# Reading a mixed aromatic and polar binding site, one change at a time

How does a small protein hold a surface that is greasy in one patch and polar in the next? Aromatic rings here sit beside charged side chains and strands whose backbone can still form hydrogen bonds. A binder must cover the rings without stranding the polar groups.

The target is a MEKHLA domain-containing protein from Cyanophyceae, the cyanobacteria; the sequence may be only one of its domains. The binder is an 80-residue miniprotein with three helices and a C-terminal tail. Every structure and outcome here is computed by a prediction model; no assay has tested any of them.

Target sequence: MTTQPWLTPAAIAQVQLILDSYHHWFGADLIDRSESPQKQAAILFDAPLVVFSHGTEADPIYNYGSRLGLELWERSWEELLQMPSRQSAEPLAQVQAERNQLLASSRSYGFKTGFSGVRITKSGKRVRIEDVKLWDLLDPAGNYRGQAAVYSKWTNLD

Starting binder sequence: MTPEERAELVELIFDLIIFVENEEARADPDDEDDRRLARAARRLIWRLFDFLTPDEKQRLAEMMYEYNREHGGDGYDDYF

Predicted structure:
Amino acid sequence: MTTQPWLTPAAIAQVQLILDSYHHWFGADLIDRSESPQKQAAILFDAPLVVFSHGTEADPIYNYGSRLGLELWERSWEELLQMPSRQSAEPLAQVQAERNQLLASSRSYGFKTGFSGVRITKSGKRVRIEDVKLWDLLDPAGNYRGQAAVYSKWTNLD
Amino acid sequence: MTPEERAELVELIFDLIIFVENEEARADPDDEDDRRLARAARRLIWRLFDFLTPDEKQRLAEMMYEYNREHGGDGYDDYF
């Protein structure tokens, strides 16, 4: 068991996908790209940003979370990697999200900005996340690999 | 392309993104034609961004921000 799972080869590759795709959609870099991929993974994990991504499963599972994101959700890296992305939503929203994901397939068409929503932490706290950016992850051949989100603003609702 | 033509292209790409997202929400996941169309639309939009400058991409992000503030910023959002 690794003590820094966010610096494994798989996590480093996922960070490159997140950052390359971010640049493709937004025309800017989320973090400085001049350092090695390994250092970029360390920088992103410790950035003052909540960053999550999920994969391409029919019920998408998280496959990355920044330190701030893990702290906000009150979840470990291992817990996150077993977590369906819909599970962070309120109960009624989880049912609607599950249905929408099944009907709309695992694909989206680019990015969203400026949205907000309510998320539920492991202990049941309600958090309103704000000014969220969401973008498709695409490999160099243009194949969909999941989605990522980033935000740095939230309000505790409890 | 002229500046006016590029501005029109940006507007058209924005409209296409919104249209495709709405059609994706209506798509039947068991219908192969719907799945094929969704794959093609995703690839088209992705490829169109190869032709955009960084400023044009940032413009689209601003347009999306304003759109979502008006149409669903506080609602349920099922991407995360």

Each step alters the working design, the best so far. Changes carry forward only if the step is predicted to improve on it; otherwise they are dropped.

## Helix 3 and the loop that follows

What is the expected affinity change for the I17T/K57L variant? A large decrease. In the working design, I17 on helix 1 only grazes the target's Y109 and F111. K57 on helix 3 does more: its side chain hydrogen-bonds to the backbone of H24 and lies against H24, W25, F26 and G27. The variant has no reliable predicted placement, so its new contacts can't be read. Leucine cannot make K57's hydrogen bond, a likely part of the loss, though I17T may share it.

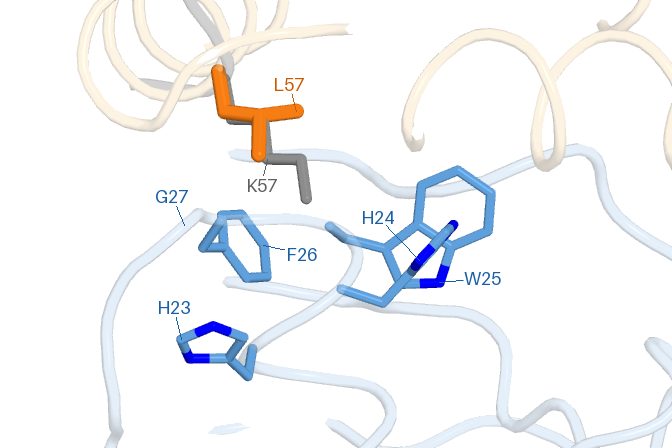
K57L, with the variant laid onto the earlier design's pose: old side chain gray, new one orange, and target residues H23, H24, W25, F26 and G27 blue. Each close-up shows one of several predicted models, with close polar atoms joined by dashes; the text follows the consensus of the predictions, so the two can differ.

Would swapping the working design for the G73L variant improve the predicted hit? No, it's a lateral change. G73, in the loop after helix 3, gives a backbone hydrogen bond to the target's S116; L73 merely brushes K112. Elsewhere, the binder's A61 loses its backbone bond to T113, while Y79 gains side-chain bonds to the backbone of N100 and Q101. These gains may offset the losses.

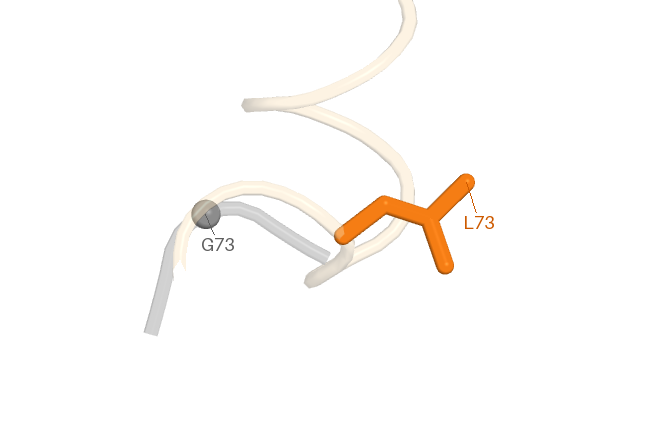
G73L, with the old binder laid onto the new pose; no target residue is close enough to be drawn.

Would you expect D50E/K57D/A61V to destabilise the binder–target complex? Yes, severely, according to the model. D50 on helix 2 just touches H24. On helix 3, K57 holds the H24 backbone and its neighbours, while A61 rests on F26 and makes a backbone bond to T113. Again the variant's placement is too uncertain to read. K57D reverses a charge at a well-used position, a plausible cause, but the three changes are not separated here.

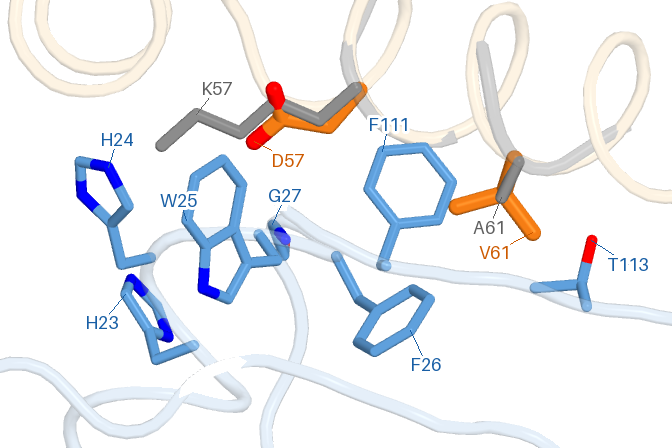
K57D and A61V, with the variant laid onto the earlier design's pose, beside target residues H23, H24, W25, F26, G27, F111 and T113.

## From helix 2 to the two ends of the interface

Does R39N improve binding to the target? Yes, by a wide predicted margin, and N39 joins the working design. Neither R39 nor N39, on helix 2, keeps a steady contact with the target. The one recorded gain is distant: D78 in the binder's tail forms a salt bridge with K112. This is a single change, so the credit is its own, but the contacts don't show how it earns it.

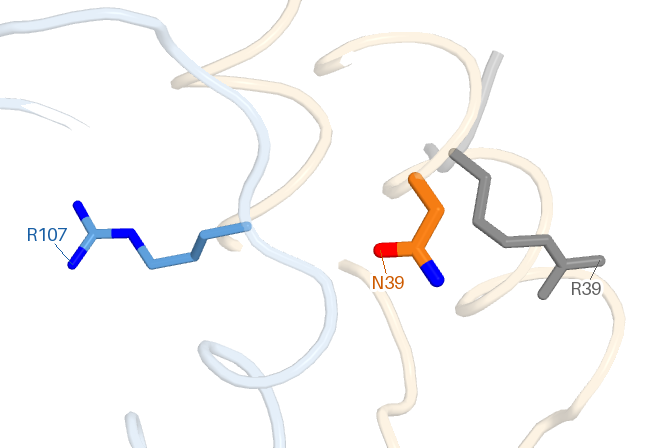
R39N on helix 2, with target residue R107 drawn.

What is the expected affinity change for the L60G/D74N variant? A large decrease. On helix 3, position 60 grazes F111 both before and after. In the following loop, D74 has a salt bridge with the target's R128, and N74 has no steady contact. The D78 bridge to K112 disappears too, as does the bond from R43 to the backbone of A141. Asparagine is neutral, so it cannot replace D74's charge pairing; L60G could still contribute.

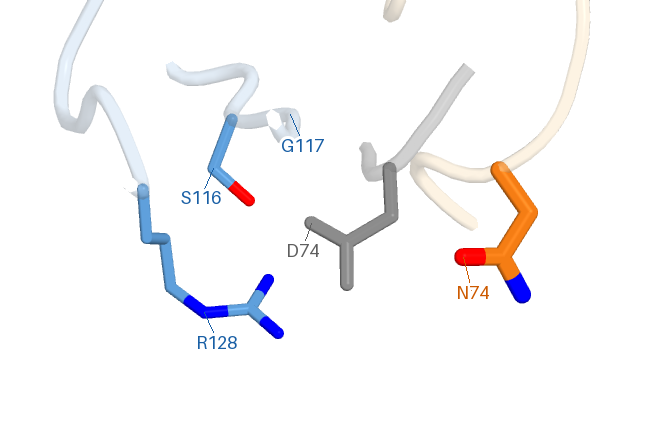
D74N in the loop after helix 3, near target residues S116, G117 and R128.

Would swapping the working design for the A25R/P29A variant improve the predicted hit? No, the two come out about level. Both positions are in the loop between helices 1 and 2. A25 touches L103 lightly, and R25 touches L102 just as lightly. P29 lies against L102 and L103, while A29 keeps only a slight contact with L102. This edge of the interface seems to tolerate a smaller nonpolar side chain, at least in this pairing.

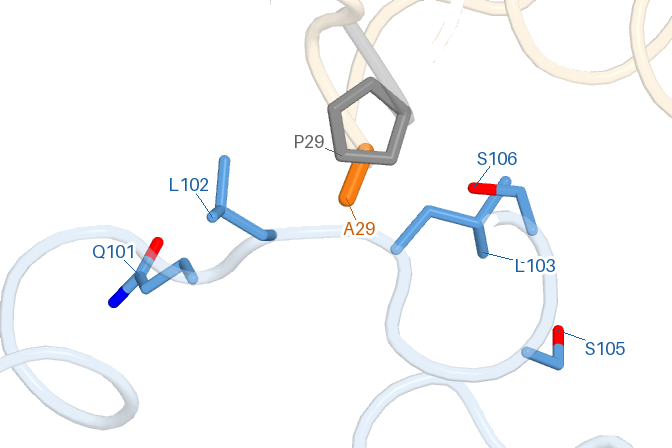
P29A in the loop between helices 1 and 2, near target residues Q101, L102, L103, S105 and S106.

Would you expect E21A/F49Y/P54I to destabilise the complex? Yes, strongly, on prediction. E21 on helix 1 sits against Y109, F49 on helix 2 covers H24, W25 and F111, and P54 at helix 3 rests on G27. None of the replacements has a dependable predicted position. F49Y puts a polar hydroxyl into a largely aromatic contact, which may hurt, but any of the three could be responsible.

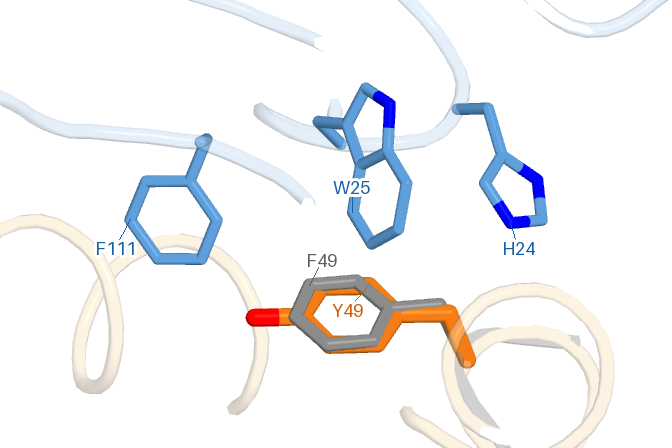
F49Y on helix 2, near target residues H24, W25 and F111.

Does R26D/F80I improve binding to the target? Yes, plainly, in the model's view; D26 and I80 are both kept. R26, in the first loop, has no steady contact, whereas D26 lightly touches R107. F80, at the tail's end, is buried among F52, S53, H54, Y62, L134, Q147, A148 and A149. I80 gives up only Y62 and keeps the backbone bond to R119. Isoleucine is still nonpolar and suits that pocket, but the step doesn't say which change helps.

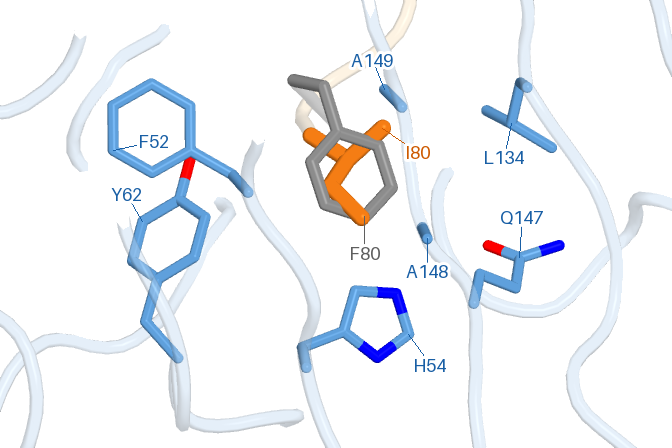
F80I at the end of the tail, near target residues F52, H54, Y62, L134, Q147, A148 and A149.

## The aromatic and charged face of helix 2

What is the expected affinity change for the W46M/F49L/A61N variant? A large decrease. W46 covers S21, H24, W25 and L138 and makes a backbone bond to H24; M46 loses that bond and meets only W25 and Y109. L49 keeps W25 and F111 but drops H24. N61 still rests on F26 without A61's backbone bond to T113. The whole pose shifts. Losing two aromatic rings over an aromatic patch is a likely factor, with A61N as a possible partner.

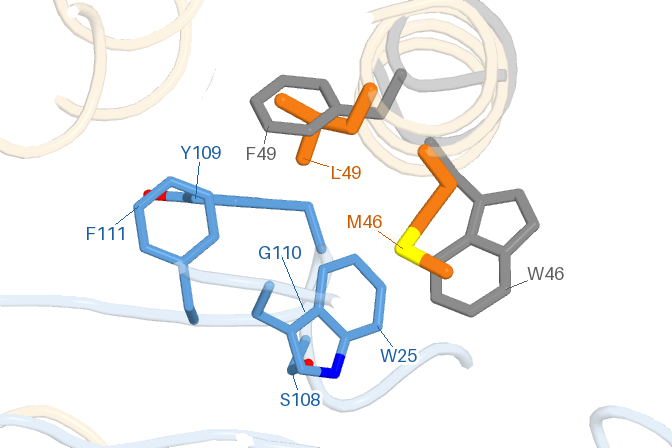
W46M and F49L, with the old binder laid onto the new pose, near target residues W25, S108, Y109, G110 and F111.

Would swapping the working design for the R42Q/R43M/K57R variant improve the predicted hit? No, it's a major setback. R42 forms a salt bridge with D136, bonds to the backbone of S106 and lies on Y109 and Y144; Q42 keeps only Y109. R43's hydrogen bond to N143 and contact with G142 vanish with M43. R57 retains K57's bond to the H24 backbone but loses F26. Glutamine has no charge to pair with D136, which probably matters, though the three effects are not isolated.

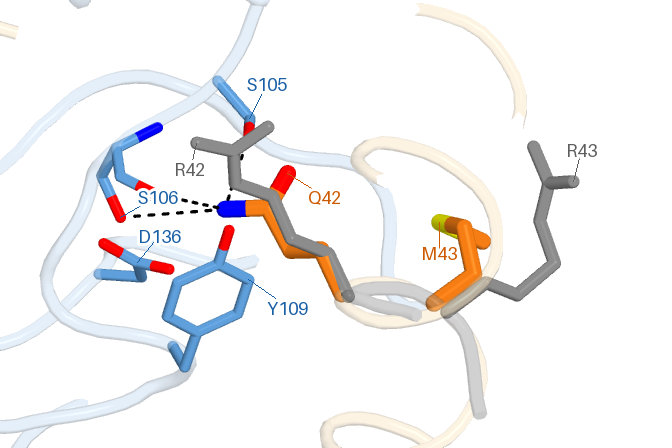
R42Q and R43M, with the old binder laid onto the new pose, near target residues S105, S106, Y109 and D136.

Would you expect A38E/Y76L to destabilise the complex? Yes, to a plain but not drastic degree, by prediction. Position 38 on helix 2 stays against Y109 with either residue. Y76 in the tail sits on F115, while L76 only grazes N100. The binder's Y65 also loses its side-chain bond to D131. Leucine has no ring to set against F115, one possible reason, but the added charge of E38 cannot be ruled out.

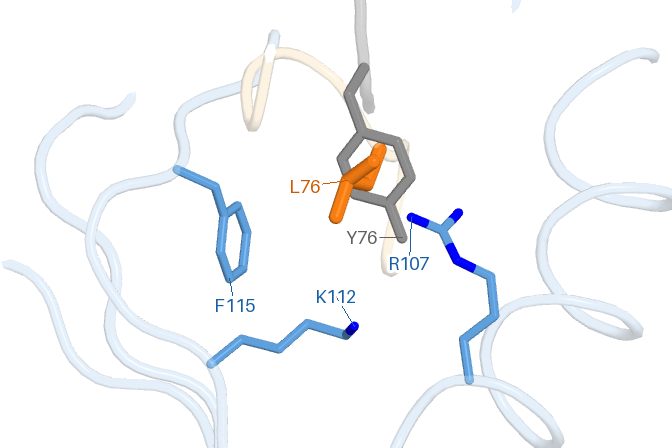
Y76L in the tail, near target residues R107, K112 and F115.

Does I17W/F49Y/Y79S improve binding to the target? No, it makes predicted binding much worse. W17 loses I17's light touches. Y49 gains a bond to the backbone of W25 but gives up H24. Y79 lies on R86 and A97 with a backbone bond to S88; S79 just brushes Y62 and S85. The pose shifts, and V20, E21 and E24 on helix 1 all leave Y109. Serine is too small to replace tyrosine's contact, though this cannot be called the sole cause.

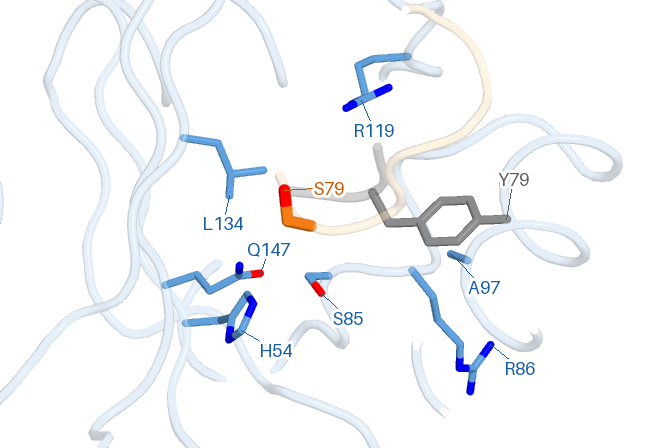
Y79S in the tail, near target residues H54, S85, R86, A97, R119, L134 and Q147.

## The tail pocket and its neighbours

What is the expected affinity change for the R35K/I80V variant? A large decrease. R35 on helix 2 barely reaches T56, and K35 has no steady contact. V80 touches the same pocket residues as I80, but its backbone bond to R119 is gone. A38, A41 and I45 also lose Y109. Valine is slightly smaller than isoleucine, so it may fill the pocket less well; R35K leaves some doubt.

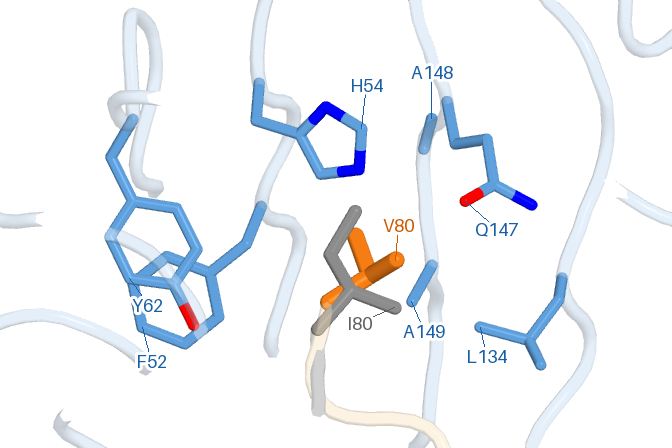
I80V at the end of the tail, near target residues F52, H54, Y62, L134, Q147, A148 and A149.

Would swapping the working design for the E24F/D77F/D78G variant improve the predicted hit? No, it's a severe setback. E24 on helix 1 rests on Y109 and has a backbone bond to R107. In the tail, D77 skims A104 and R119, and D78 makes a backbone bond to R119. The variant cannot be placed with any certainty. Two negative charges disappear near the target's R119, which may be costly, but E24F is entangled with them.

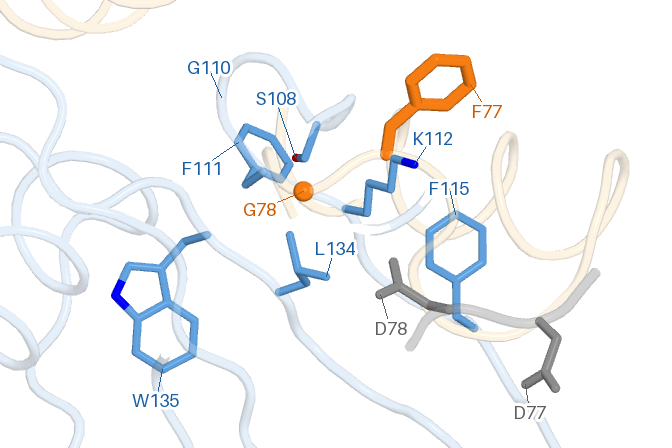
D78G and D77F, with the variant laid onto the earlier design's pose, near target residues S108, G110, F111, K112, F115, L134 and W135.

Would you expect A27V/I80A to destabilise the complex? Yes, by a large predicted amount. A27 in the first loop only touches L103, and V27 does not hold even that. A80 loses the entire pocket along with the backbone bond to R119. Two salt bridges also go: R42 with D136, and D74 with R128. Alanine is probably too small to fill the space isoleucine occupies, though A27V came along with it.

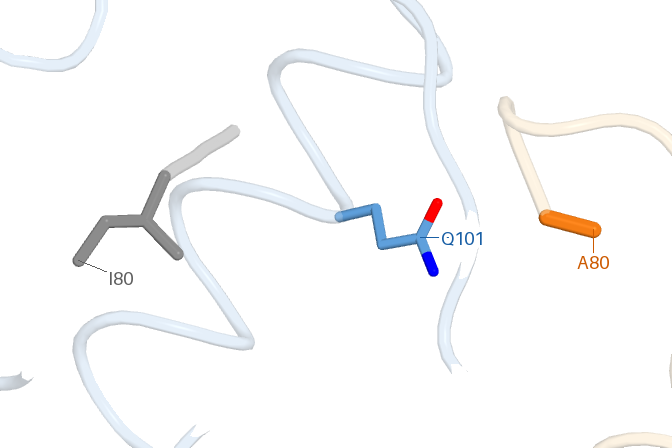
I80A, with the old binder laid onto the new pose, near target residue Q101.

Does D50E improve binding to the target? No, it's predicted to be roughly neutral. On helix 2, D50 and E50 both touch H24 lightly, and both are acidic, so little changes. Y65 loses its bond to D131 here as well, which suggests that this bond is not decisive.

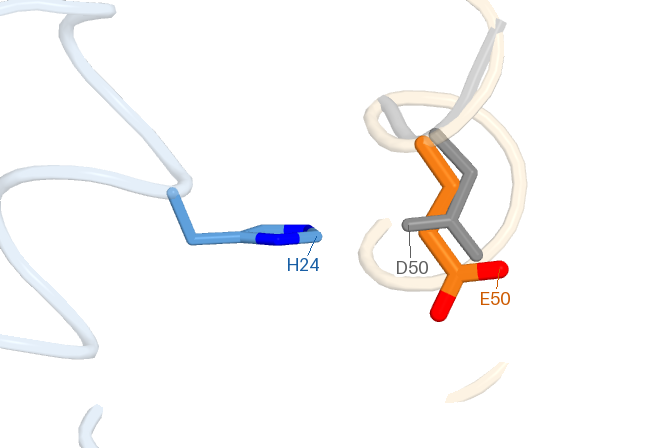
D50E on helix 2, near target residue H24.

## The first loop, helix 1 and the outer edges

What is the expected affinity change for the A25E/A27W/R43Q variant? A decrease, plain rather than large. A25 has a backbone bond to R107, and E25 only brushes that residue. W27 adds no more than light touches to L103 and Y109. On helix 2, R43 bonds to N143 and lies on G142; Q43 bonds to the G142 backbone instead. Glutamine is polar but shorter and uncharged, perhaps a partial substitute, and the blame stays shared.

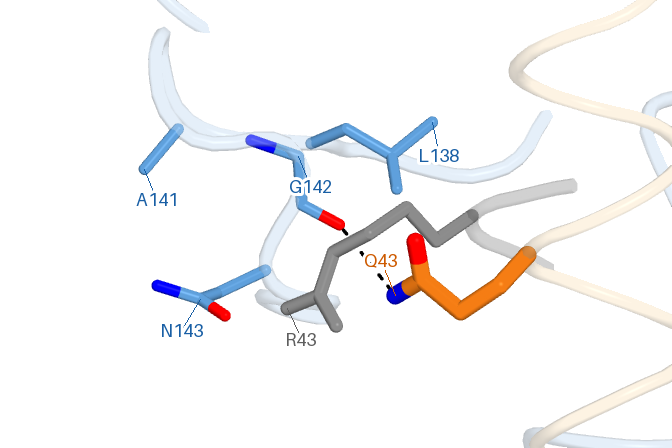
R43Q on helix 2, near target residues L138, A141, G142 and N143.

Would swapping the working design for the E8Q/E24F/G75E variant improve the predicted hit? Yes, a plain improvement, and Q8, F24 and E75 are carried forward. Position 8 on helix 1 has no steady contact before or after. F24 stays against Y109 but loses E24's backbone bond to R107. In the tail, E75 lightly touches S116. An aromatic ring is a natural partner for Y109, so F24 may help, but nothing here isolates it.

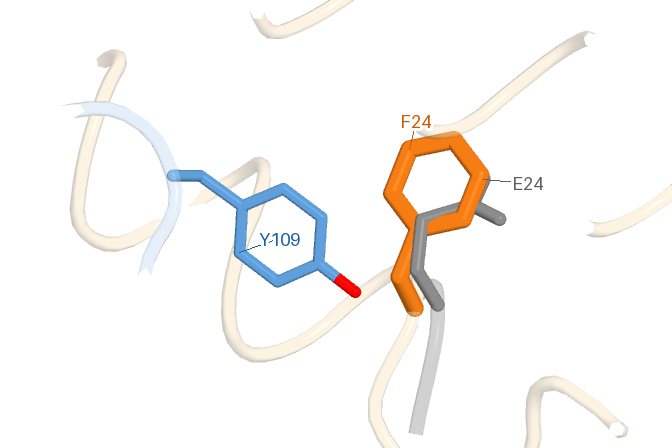
E24F on helix 1, near target residue Y109.

Would you expect P54A/D77W to destabilise the complex? Yes, heavily, according to the model. P54 rests on G27, and D77 just touches L102. The variant has no trustworthy placement, so the contacts can't explain the loss. Tryptophan is far bulkier than aspartate and carries no charge, which may be poorly tolerated, but P54A is equally open to suspicion.

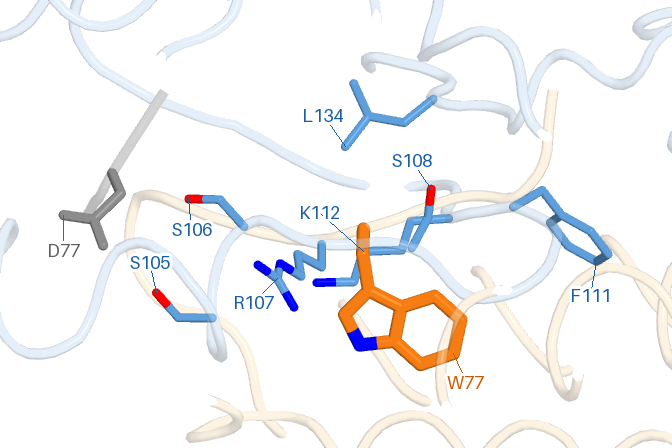
D77W in the tail, with the variant laid onto the earlier design's pose, near target residues S105, S106, R107, S108, F111, K112 and L134.

The best design overall is therefore the one carrying E8Q, E24F, R26D, R39N, G75E and F80I, predicted to be far better than the start.

Final binder sequence: MTPEERAQLVELIFDLIIFVENEFADADPDDEDDRRLANAARRLIWRLFDFLTPDEKQRLAEMMYEYNREHGGDEYDDYI

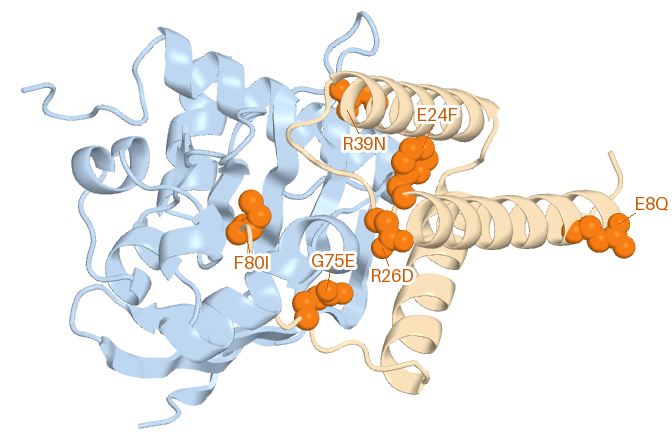
The whole final complex, with the target pale blue, the binder pale orange, and side chains that differ from the start shown as orange spheres.

## What this target wants from a binder

The predictions favor aromatic side chains at W46 and F49, over the target's H24, W25 and F111. Both tyrosine and leucine at 49 appear only in steps with large losses, always in company. Around the target's Y109, F24 is accepted in the final design, beside V20, A38 and I45.

Polar anchors belong at the edges. K57 reaches the H24 backbone, and every replacement tried there falls in a poor step, even arginine, which keeps the bond. R42 pairs with D136, R43 reaches N143, and D74 bonds to S116 in the final design. Keeping the charge at 42 and 74 looks prudent, though neither was tested alone.

The tail's last residue wants to be nonpolar and large enough for its pocket: isoleucine is favored, while valine and alanine both accompany large losses. Bulky aromatics at D77 are best avoided too.

Some positions are forgiving. G73L and D50E, each tested alone, change little. R39N, also alone, helps greatly without a contact to explain it, a reminder that the interface contacts don't tell the whole story.